Scientist: An isoleucine near the target's C-terminus is ringed by the binder's framework and CDR3 side chains. The target is a bacterial glycosyl transferase family 28 C-terminal domain-containing protein, and the binder is a nanobody, numbered sequentially along its chain.

The target sequence is: MIFMTVGTQLTFDRMVQTVDGWCESRKTNAVFGQISDPGPKGYRPAYFEWRDFIAPDEFNRRYEEADLIIAHAGMGSIISALTMAKPIVIMPRKAVLGEHRNDHQLATAEKFADRSGVYVAWNETELPGLLDRLIENPPSANGEAASAFADPQLIGTVRDFIFSDRKAG

The starting nanobody is: QLQLVESGGGLVQPGGSLRLSCEASGSIYMILIMAWYRQAPGKQRELVAWITIRGVTYYADSVKGRFTISRDNAKNTVYLQMNSLRPEDTAIYYCAALEFIGGPLESHWGKGTPVTVSS

Backbone model:
């Protein structure tokens, strides 16, 4: 089972359309996607089940049940996947394409690109081949990703996120 | 919103033990990490220990072997068993939680519970 999420604030049609085409070519129904509100002119998938938004209980259930996560390169998505011991495919939004105000997601993807359990599609043309490889060689036995919280860099990142988001008082 | 309430602090002699508890209540989604921080007078707040939703733990070097963190996911509660307490463990102990709310992460803090270790 594959769970795709683009976050709650912005659509990500470049990624969503690519995954939809991949579902068609593979004739798979393994993908469920939370894709934000596409609006009247936005891309609506034809080949996988999707919702604009889902309640937190359903989001958590689908996340827990997934064997693979497909997500935008947001820090929340990456930390959640690592904490839940889920392999994740990320694709960064690009400011030059109008997908984000800046290239923070590109920097985030670069930070995590060499980590076990994190797989980066730097653009939409890489994503189908990466998904094919991961389906054919599932990463479920990669205990190194599940033990990521012994990694000092990840510990530091999580600690800094918790501390910097809101100090007591 | 998620609220965190600590309990179990108090006055204890050196070598003694205390068990802190922190219960999360309110509108709760997925609490990825529950943590204990502490702040001694005139010091910066420092991480003591955390535990992930999958039960993976981290401890600061100063407390390894003396403190044990655990959590009960069904009750949304984290515990800190503090053994072999020393005067330098005297601080206000704060519960923190990192919550995944269907996309973004949010951090939450309790008000703290004081722990005094003195003769």
């Amino acid at each position: 089972m594959i769970f795709m999420t683009v976050g709650t604030q912005l659509t990500f049609d470049r990624m969503v359309q690519t995954v939809d085409g991949w579902c068609e070519s593979r004739k798979t129904n393994a993908v469920f996607g939370q894709i934000s509100d596409p609006g009247p002119k936005g891309y609506r998938p034809a080949y996988f089940e999707w919702r604009d938004f889902i309640a937190p209980d359903e989001f958590n259930r689908r996340y827990e049940e997934a064997d693979l996560i497909i997500a935008h390169a947001g820090m929340g998505s990456i930390i959640s996947a690592l904490t839940m011991a889920k392999p994740i495919v990320i694709m960064p939004r690009k400011a030059v394409l109008g997908e984000h105000r800046n290239d923070h997601q590109l920097a985030t993807a670069e930070k995590f690109a060499d980590r076990s359990g994190v797989y980066v599609a730097w653009n939409e043309t890489e994503l189908p081949g990466l998904l094919d490889r991961l389906i054919e060689n599932p990463p479920s036995a990669n205990g190194e990703a599940a033990s990521a919280f012994a990694d000092p860099q990840l510990i530091g990142t999580v600690r800094d996120f918790i501390f910097s988001d809101r100090k007591a008082g | 919103q998620l609220q965190l309430v600590e309990s179990g602090g108090g006055l204890v002699q050196p070598g003694g033990s205390l068990r802190l508890s922190c219960e999360a209540s309110g509108s709760i989604y997925m609490i990825l990490i529950m943590a204990w921080y502490r702040q001694a007078p005139g010091k910066q707040r420092e991480l003591v220990a955390w535990i992930t939703i999958r039960g993976v733990t981290y401890y600061a070097d100063s407390v390894k072997g003396r403190f044990t963190i655990s959590r009960d996911n069904a009750k949304n509660t984290v515990y800190l068993q503090m053994n072999s307490l020393r005067p330098e463990d005297t601080a206000i102990y704060y519960c923190a939680a990192l919550e995944f709310i269907g996309g973004p992460l949010e951090s939450h803090w309790g008000k703290g519970t004081p722990v005094t270790v003195s003769s």

Colleague: That is target I162, part of a mostly helical, largely hydrophobic site. All the complexes here are modeled, so every binding outcome is a prediction rather than a measurement.

Scientist: The first trial mutates Y to N at position 58, in CDR2, where the tyrosine rests against target I155. What happens?

Colleague: Predicted affinity is about the same, so the starting design remains the parent, the best so far. Asparagine only grazes I155, which suggests that the ring's packing is dispensable.

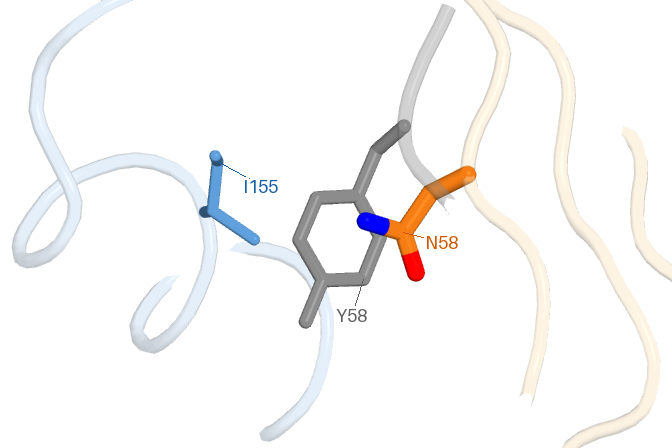
Y to N at position 58 beside target I155, with the old side chain gray, the new one orange and target residues blue. These views use one predicted model apiece and draw its polar contacts as dashes; the description keeps to bonds found in a majority of the models.

Scientist: What about T to V at position 52? This CDR2 threonine lies against target T83 and F149.

Colleague: The model sees little difference, and the parent stays. Valine has nearly the same shape and keeps both contacts, so the hydroxyl probably adds little.

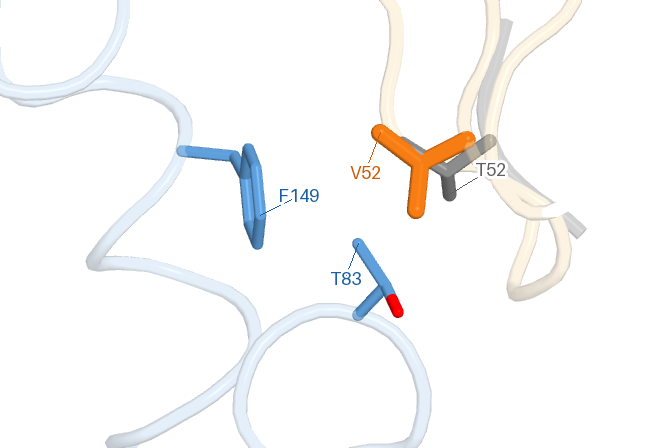
T to V at position 52, with target T83 and F149.

Scientist: Also in CDR2, take R to K at position 54. The arginine touches target M84 and hydrogen-bonds to its backbone.

Colleague: That is a predicted gain, and the mutant becomes the parent. Lysine still touches M84, without the hydrogen bond. Binder Y29, Y37 and V56 now meet target D57, R159 and F149 respectively, while binder I53 leaves M84 and Y29 loses a backbone bond to target N60. The benefit may come from this wider resettling.

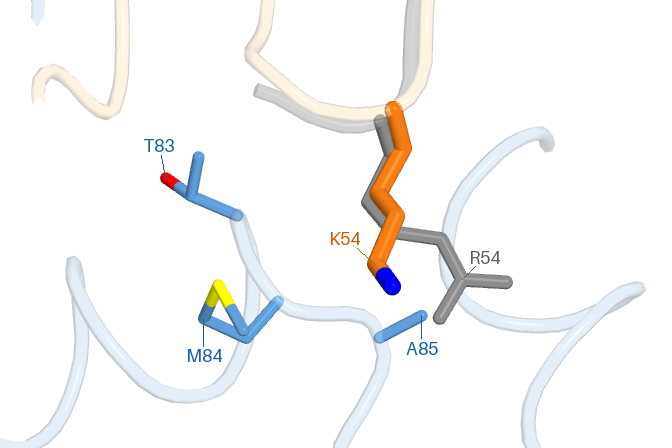
R to K at position 54, with target T83, M84 and A85.

Scientist: In CDR3, binder L98 sits against target F161 and I162. How does L to T at position 98 fare?

Colleague: It is predicted to bind worse than the parent. Threonine only brushes I162, the pose shifts, and binder Y37 loses its hold on target R159. A small polar side chain probably suits this greasy patch poorly.

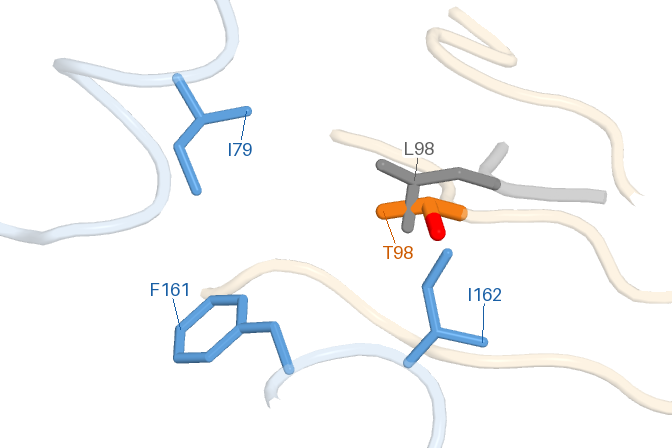
L to T at position 98, with target I79, F161 and I162.

Scientist: And G to R at position 103, a CDR3 glycine that just reaches target F59?

Colleague: Predicted affinity is lower. Arginine meets target T8, but binder E106 loses contact with target K167, as does binder Y29 with target D57. The loop may depend on glycine's small size or flexibility.

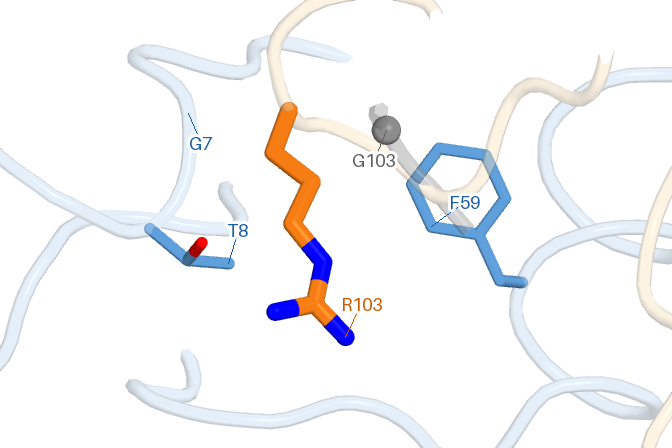
G to R at position 103, with target G7, T8 and F59.

Scientist: Its neighbor in the loop skims target T8, P56, F59 and N60. What does G to Y at position 102 do?

Colleague: It is computed to be unfavorable. The ring lies against target T8, Q34, I54 and F59, with a hydrogen bond to the I54 backbone. However, binder F100 loses its packing and backbone bond with target N60, which may outweigh those additions.

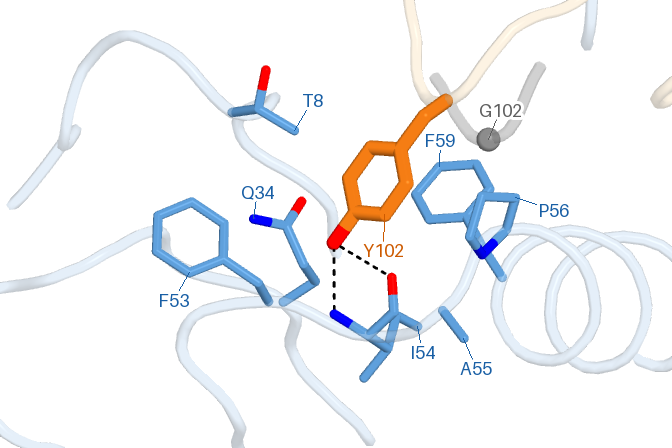
G to Y at position 102, with target residues including T8, Q34, I54 and F59.

Scientist: Suppose the mutation is G to L at position 103, the glycine in faint contact with target F59.

Colleague: The result is a predicted loss. Leucine settles against target T5 and F59, while binder E106 again parts from target K167. Since charged and hydrophobic replacements both cost something, bulk or lost backbone freedom is a likelier cause than charge.

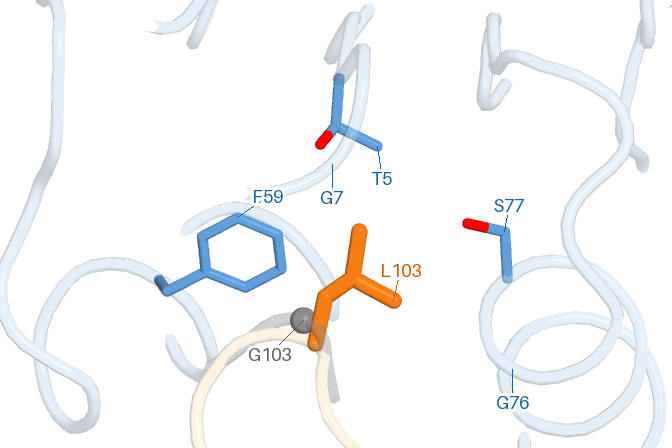
G to L at position 103, with target T5, G7, F59, G76 and S77.

Scientist: What of L to V at position 98, replacing the leucine against target F161 and I162?

Colleague: Predicted binding is essentially unchanged, and the parent keeps leucine. Valine holds I162 but gives up F161. It is about the size of threonine, so the comparison suggests that nonpolar character matters more here than reach.

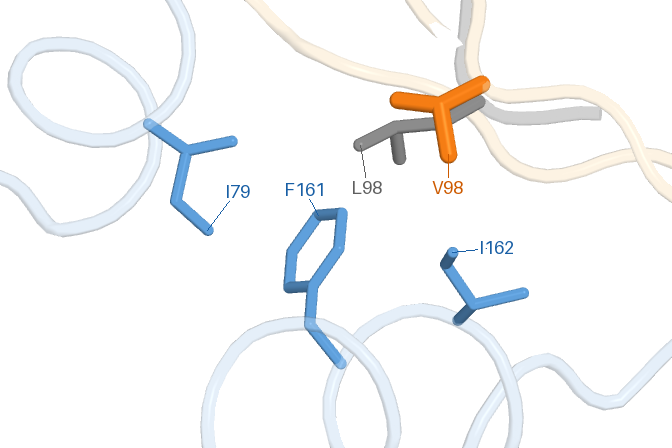
L to V at position 98, with target I79, F161 and I162.

Scientist: In CDR1, binder I33 lightly touches target T83, V158 and I162. What follows from I to L at position 33?

Colleague: By the model, that design is less likely to bind. Leucine retains faint contact with V158 and I162, so the contacts explain little. Isoleucine's branching near the backbone may help shape the binder.

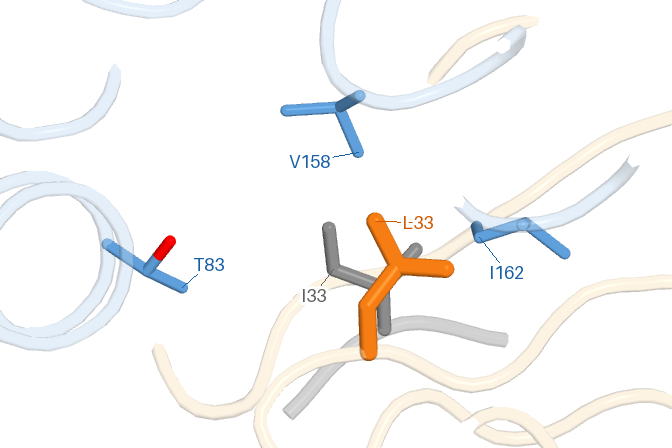
I to L at position 33, with target T83, V158 and I162.

Scientist: How about G to S at position 102, where glycine grazes target T8, P56, F59 and N60?

Colleague: Predicted affinity falls. Serine touches F59 and makes a backbone-to-backbone hydrogen bond with T8, and binder K54 gains a salt bridge to target E64. Yet, as with tyrosine, binder F100 loses its backbone bond to N60, a possible shared cause.

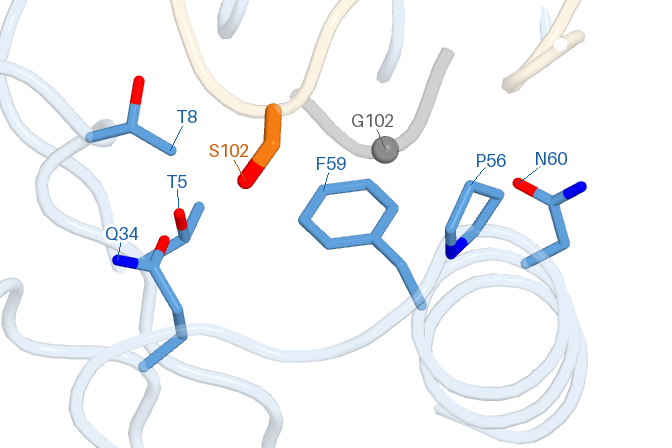
G to S at position 102, with target residues including T8, P56, F59 and N60.

Scientist: And G to L at position 102, starting from those same light contacts?

Colleague: It comes out about level in the predictions, so glycine stays. Leucine makes the backbone bond with target T8 and lies against T8, I54 and F59, while binder M30 and L32 lose target N60 and M84 respectively. Gains and losses may cancel. Size alone cannot explain this position, since leucine is tolerated and the smaller serine is not.

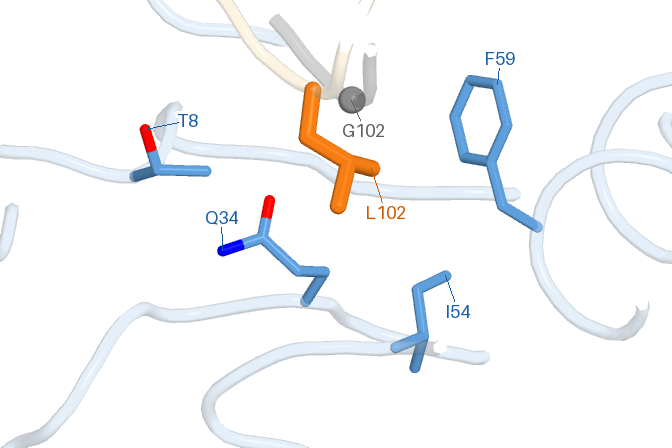
G to L at position 102, with the old binder laid onto the new pose beside target T8, Q34, I54 and F59.

Scientist: Consider I to P at position 33, the isoleucine just within reach of target T83, V158 and I162.

Colleague: That brings a large predicted loss. The model cannot place the binder reliably, so there are no new contacts to interpret. Proline restricts the backbone and removes its amide hydrogen, which could distort the end of CDR1.

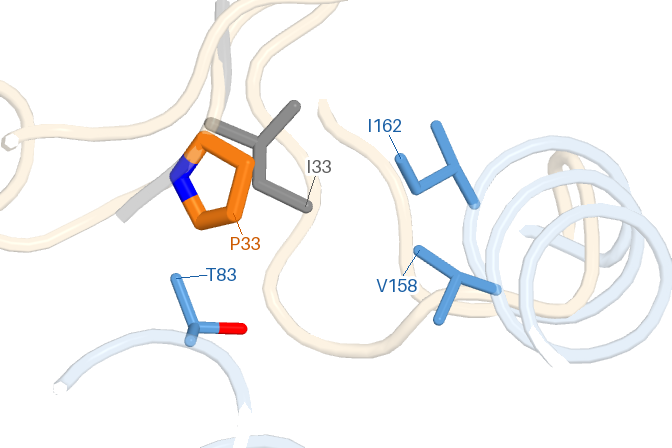
I to P at position 33, with the variant laid onto the parent's pose beside target T83, V158 and I162.

Scientist: Binder Y29, also in CDR1, leans on target P56 and D57. What comes of Y to T at position 29?

Colleague: The mutation is computed to be roughly neutral and is not kept. Threonine only skims target P56, D57 and N60, while binder I33 and F100 pick up target I162 and M84 respectively. The ring seems unnecessary, or those contacts compensate.

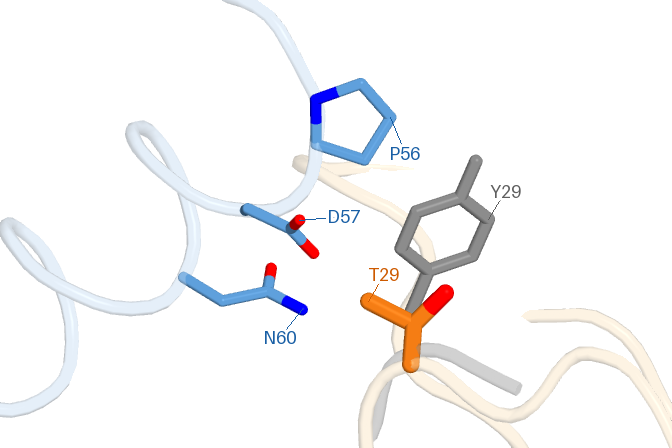
Y to T at position 29, with target P56, D57 and N60.

Scientist: Y to F at position 58 removes the hydroxyl from the tyrosine on target I155. Does it matter?

Colleague: The mutant is predicted to bind worse. Phenylalanine keeps I155, but binder T52 and Y37 lose packing with target F149 and R159 respectively. Given that asparagine is tolerated, a polar group may count for more here than the ring.

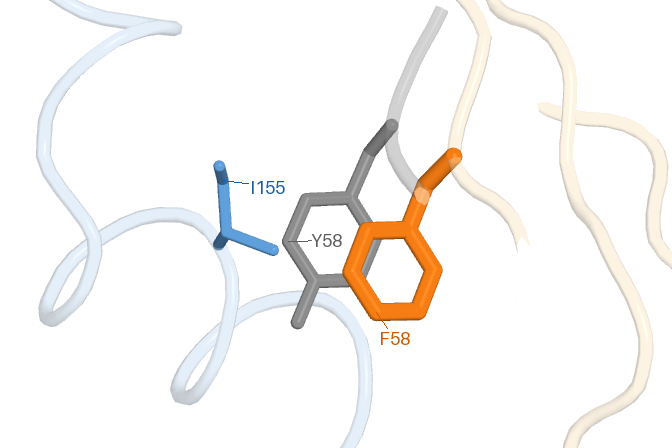
Y to F at position 58, with target I155.

Scientist: In CDR3, binder S107 touches target I162 and hydrogen-bonds to its backbone and to target D165. What about S to K at position 107?

Colleague: It is a predicted loss. Lysine contacts target F161 and I162 and bonds to the backbones of target F161, S164 and R166, plus the S164 side chain. Serine's own bonds disappear, as does the one from binder F100 to target N60. The short side chain probably allows a better overall fit.

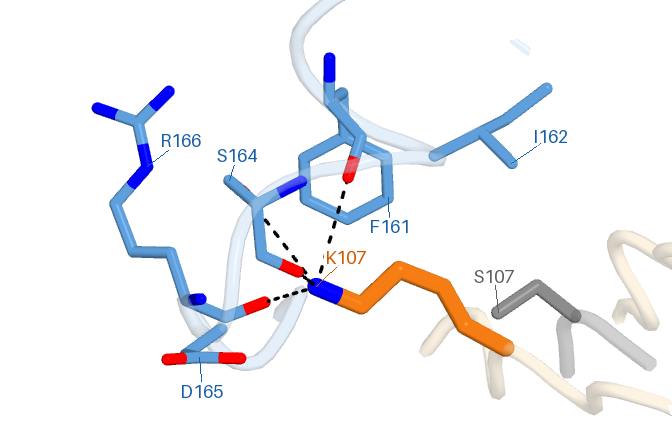
S to K at position 107, with target F161, I162, S164, D165 and R166.

Scientist: How does Y to E at position 58 compare, replacing the ring on target I155?

Colleague: It is computed to be unfavorable. Glutamate keeps I155 and forms a salt bridge with target R159, but binder Y37 loses its hydrogen bond to the R159 backbone. Taken together, the variants suggest a preference for a polar but uncharged group, perhaps because stripping water from a charge is costly.

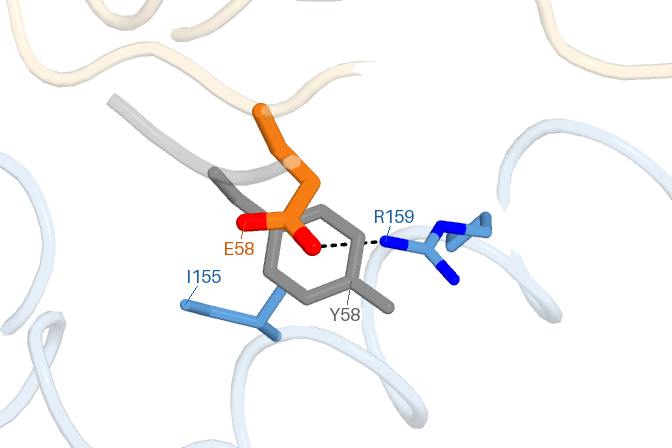
Y to E at position 58, with target I155 and R159.

Scientist: Binder L32, in CDR1, nestles against target S80, T83 and M84. What happens with L to D at position 32?

Colleague: Binding becomes less likely, by the model. Aspartate hydrogen-bonds to S80 and still touches T83, but loses M84. One hydrogen bond probably cannot repay placing a charge where leucine covers a methionine.

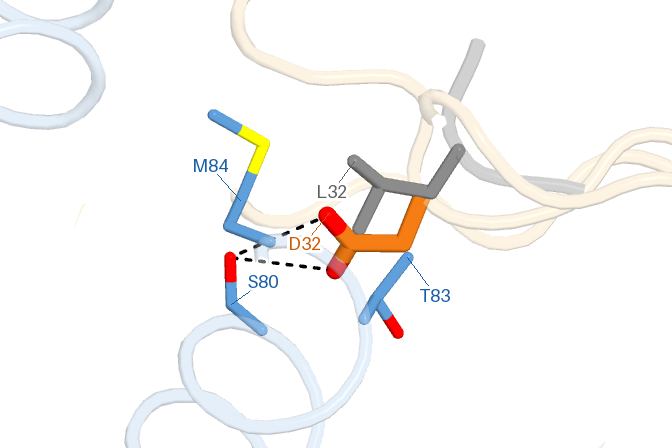
L to D at position 32, with target S80, T83 and M84.

Scientist: And F to L at position 100? This CDR3 phenylalanine contacts target F59, N60, Y63 and S80, and its backbone bonds to N60.

Colleague: Predicted affinity is higher, and this becomes the parent. Leucine keeps the packing and backbone bond with N60 while giving up the rest, and binder I101 now meets target P56. The smaller side chain may let the loop seat more comfortably, though the contacts alone do not explain the gain.

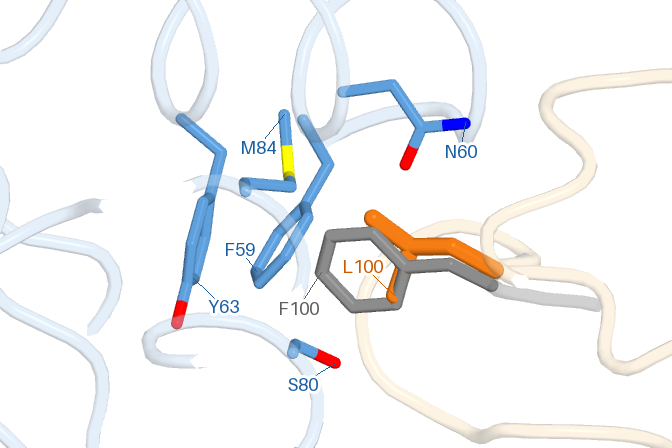
F to L at position 100, with target F59, N60, Y63, S80 and M84.

Scientist: Which design is best overall?

Colleague: The one carrying R to K at position 54 and F to L at position 100. It is predicted to bind far better than the start, with a confidently modeled interface.

Its sequence is: QLQLVESGGGLVQPGGSLRLSCEASGSIYMILIMAWYRQAPGKQRELVAWITIKGVTYYADSVKGRFTISRDNAKNTVYLQMNSLRPEDTAIYYCAALELIGGPLESHWGKGTPVTVSS

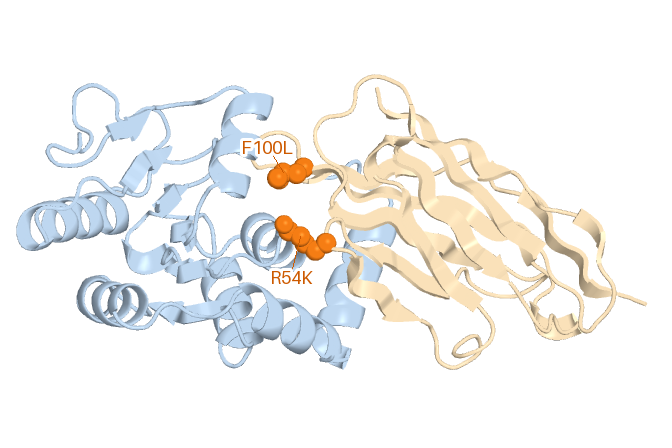
The whole final complex, with the target pale blue, the binder pale orange and the side chains that differ from the start as orange spheres.

Scientist: So what does this target want from a binder?

Colleague: The predictions favor hydrophobic cover for its helices. Binder Y37, L98, L105 and W109 gather around target F161 and I162, binder W50 spans target F149, I155, V158 and R159, and binder M30 and L32 cover target M84. Of these, only positions 32 and 98 are varied, and both favor nonpolar side chains.

Elsewhere on the binder, the model favors lysine at 54, isoleucine at 33, glycine at 103, serine at 107, an uncharged side chain with a polar group at 58, and leucine at 100 with its backbone bond to target N60 intact. Positions 29 and 52 allow some latitude. The things to avoid are proline at 33, a negative charge at 32 or 58, bulk at 103, and tyrosine or serine at 102. An added hydrogen bond or salt bridge can still accompany a predicted loss when existing contacts give way.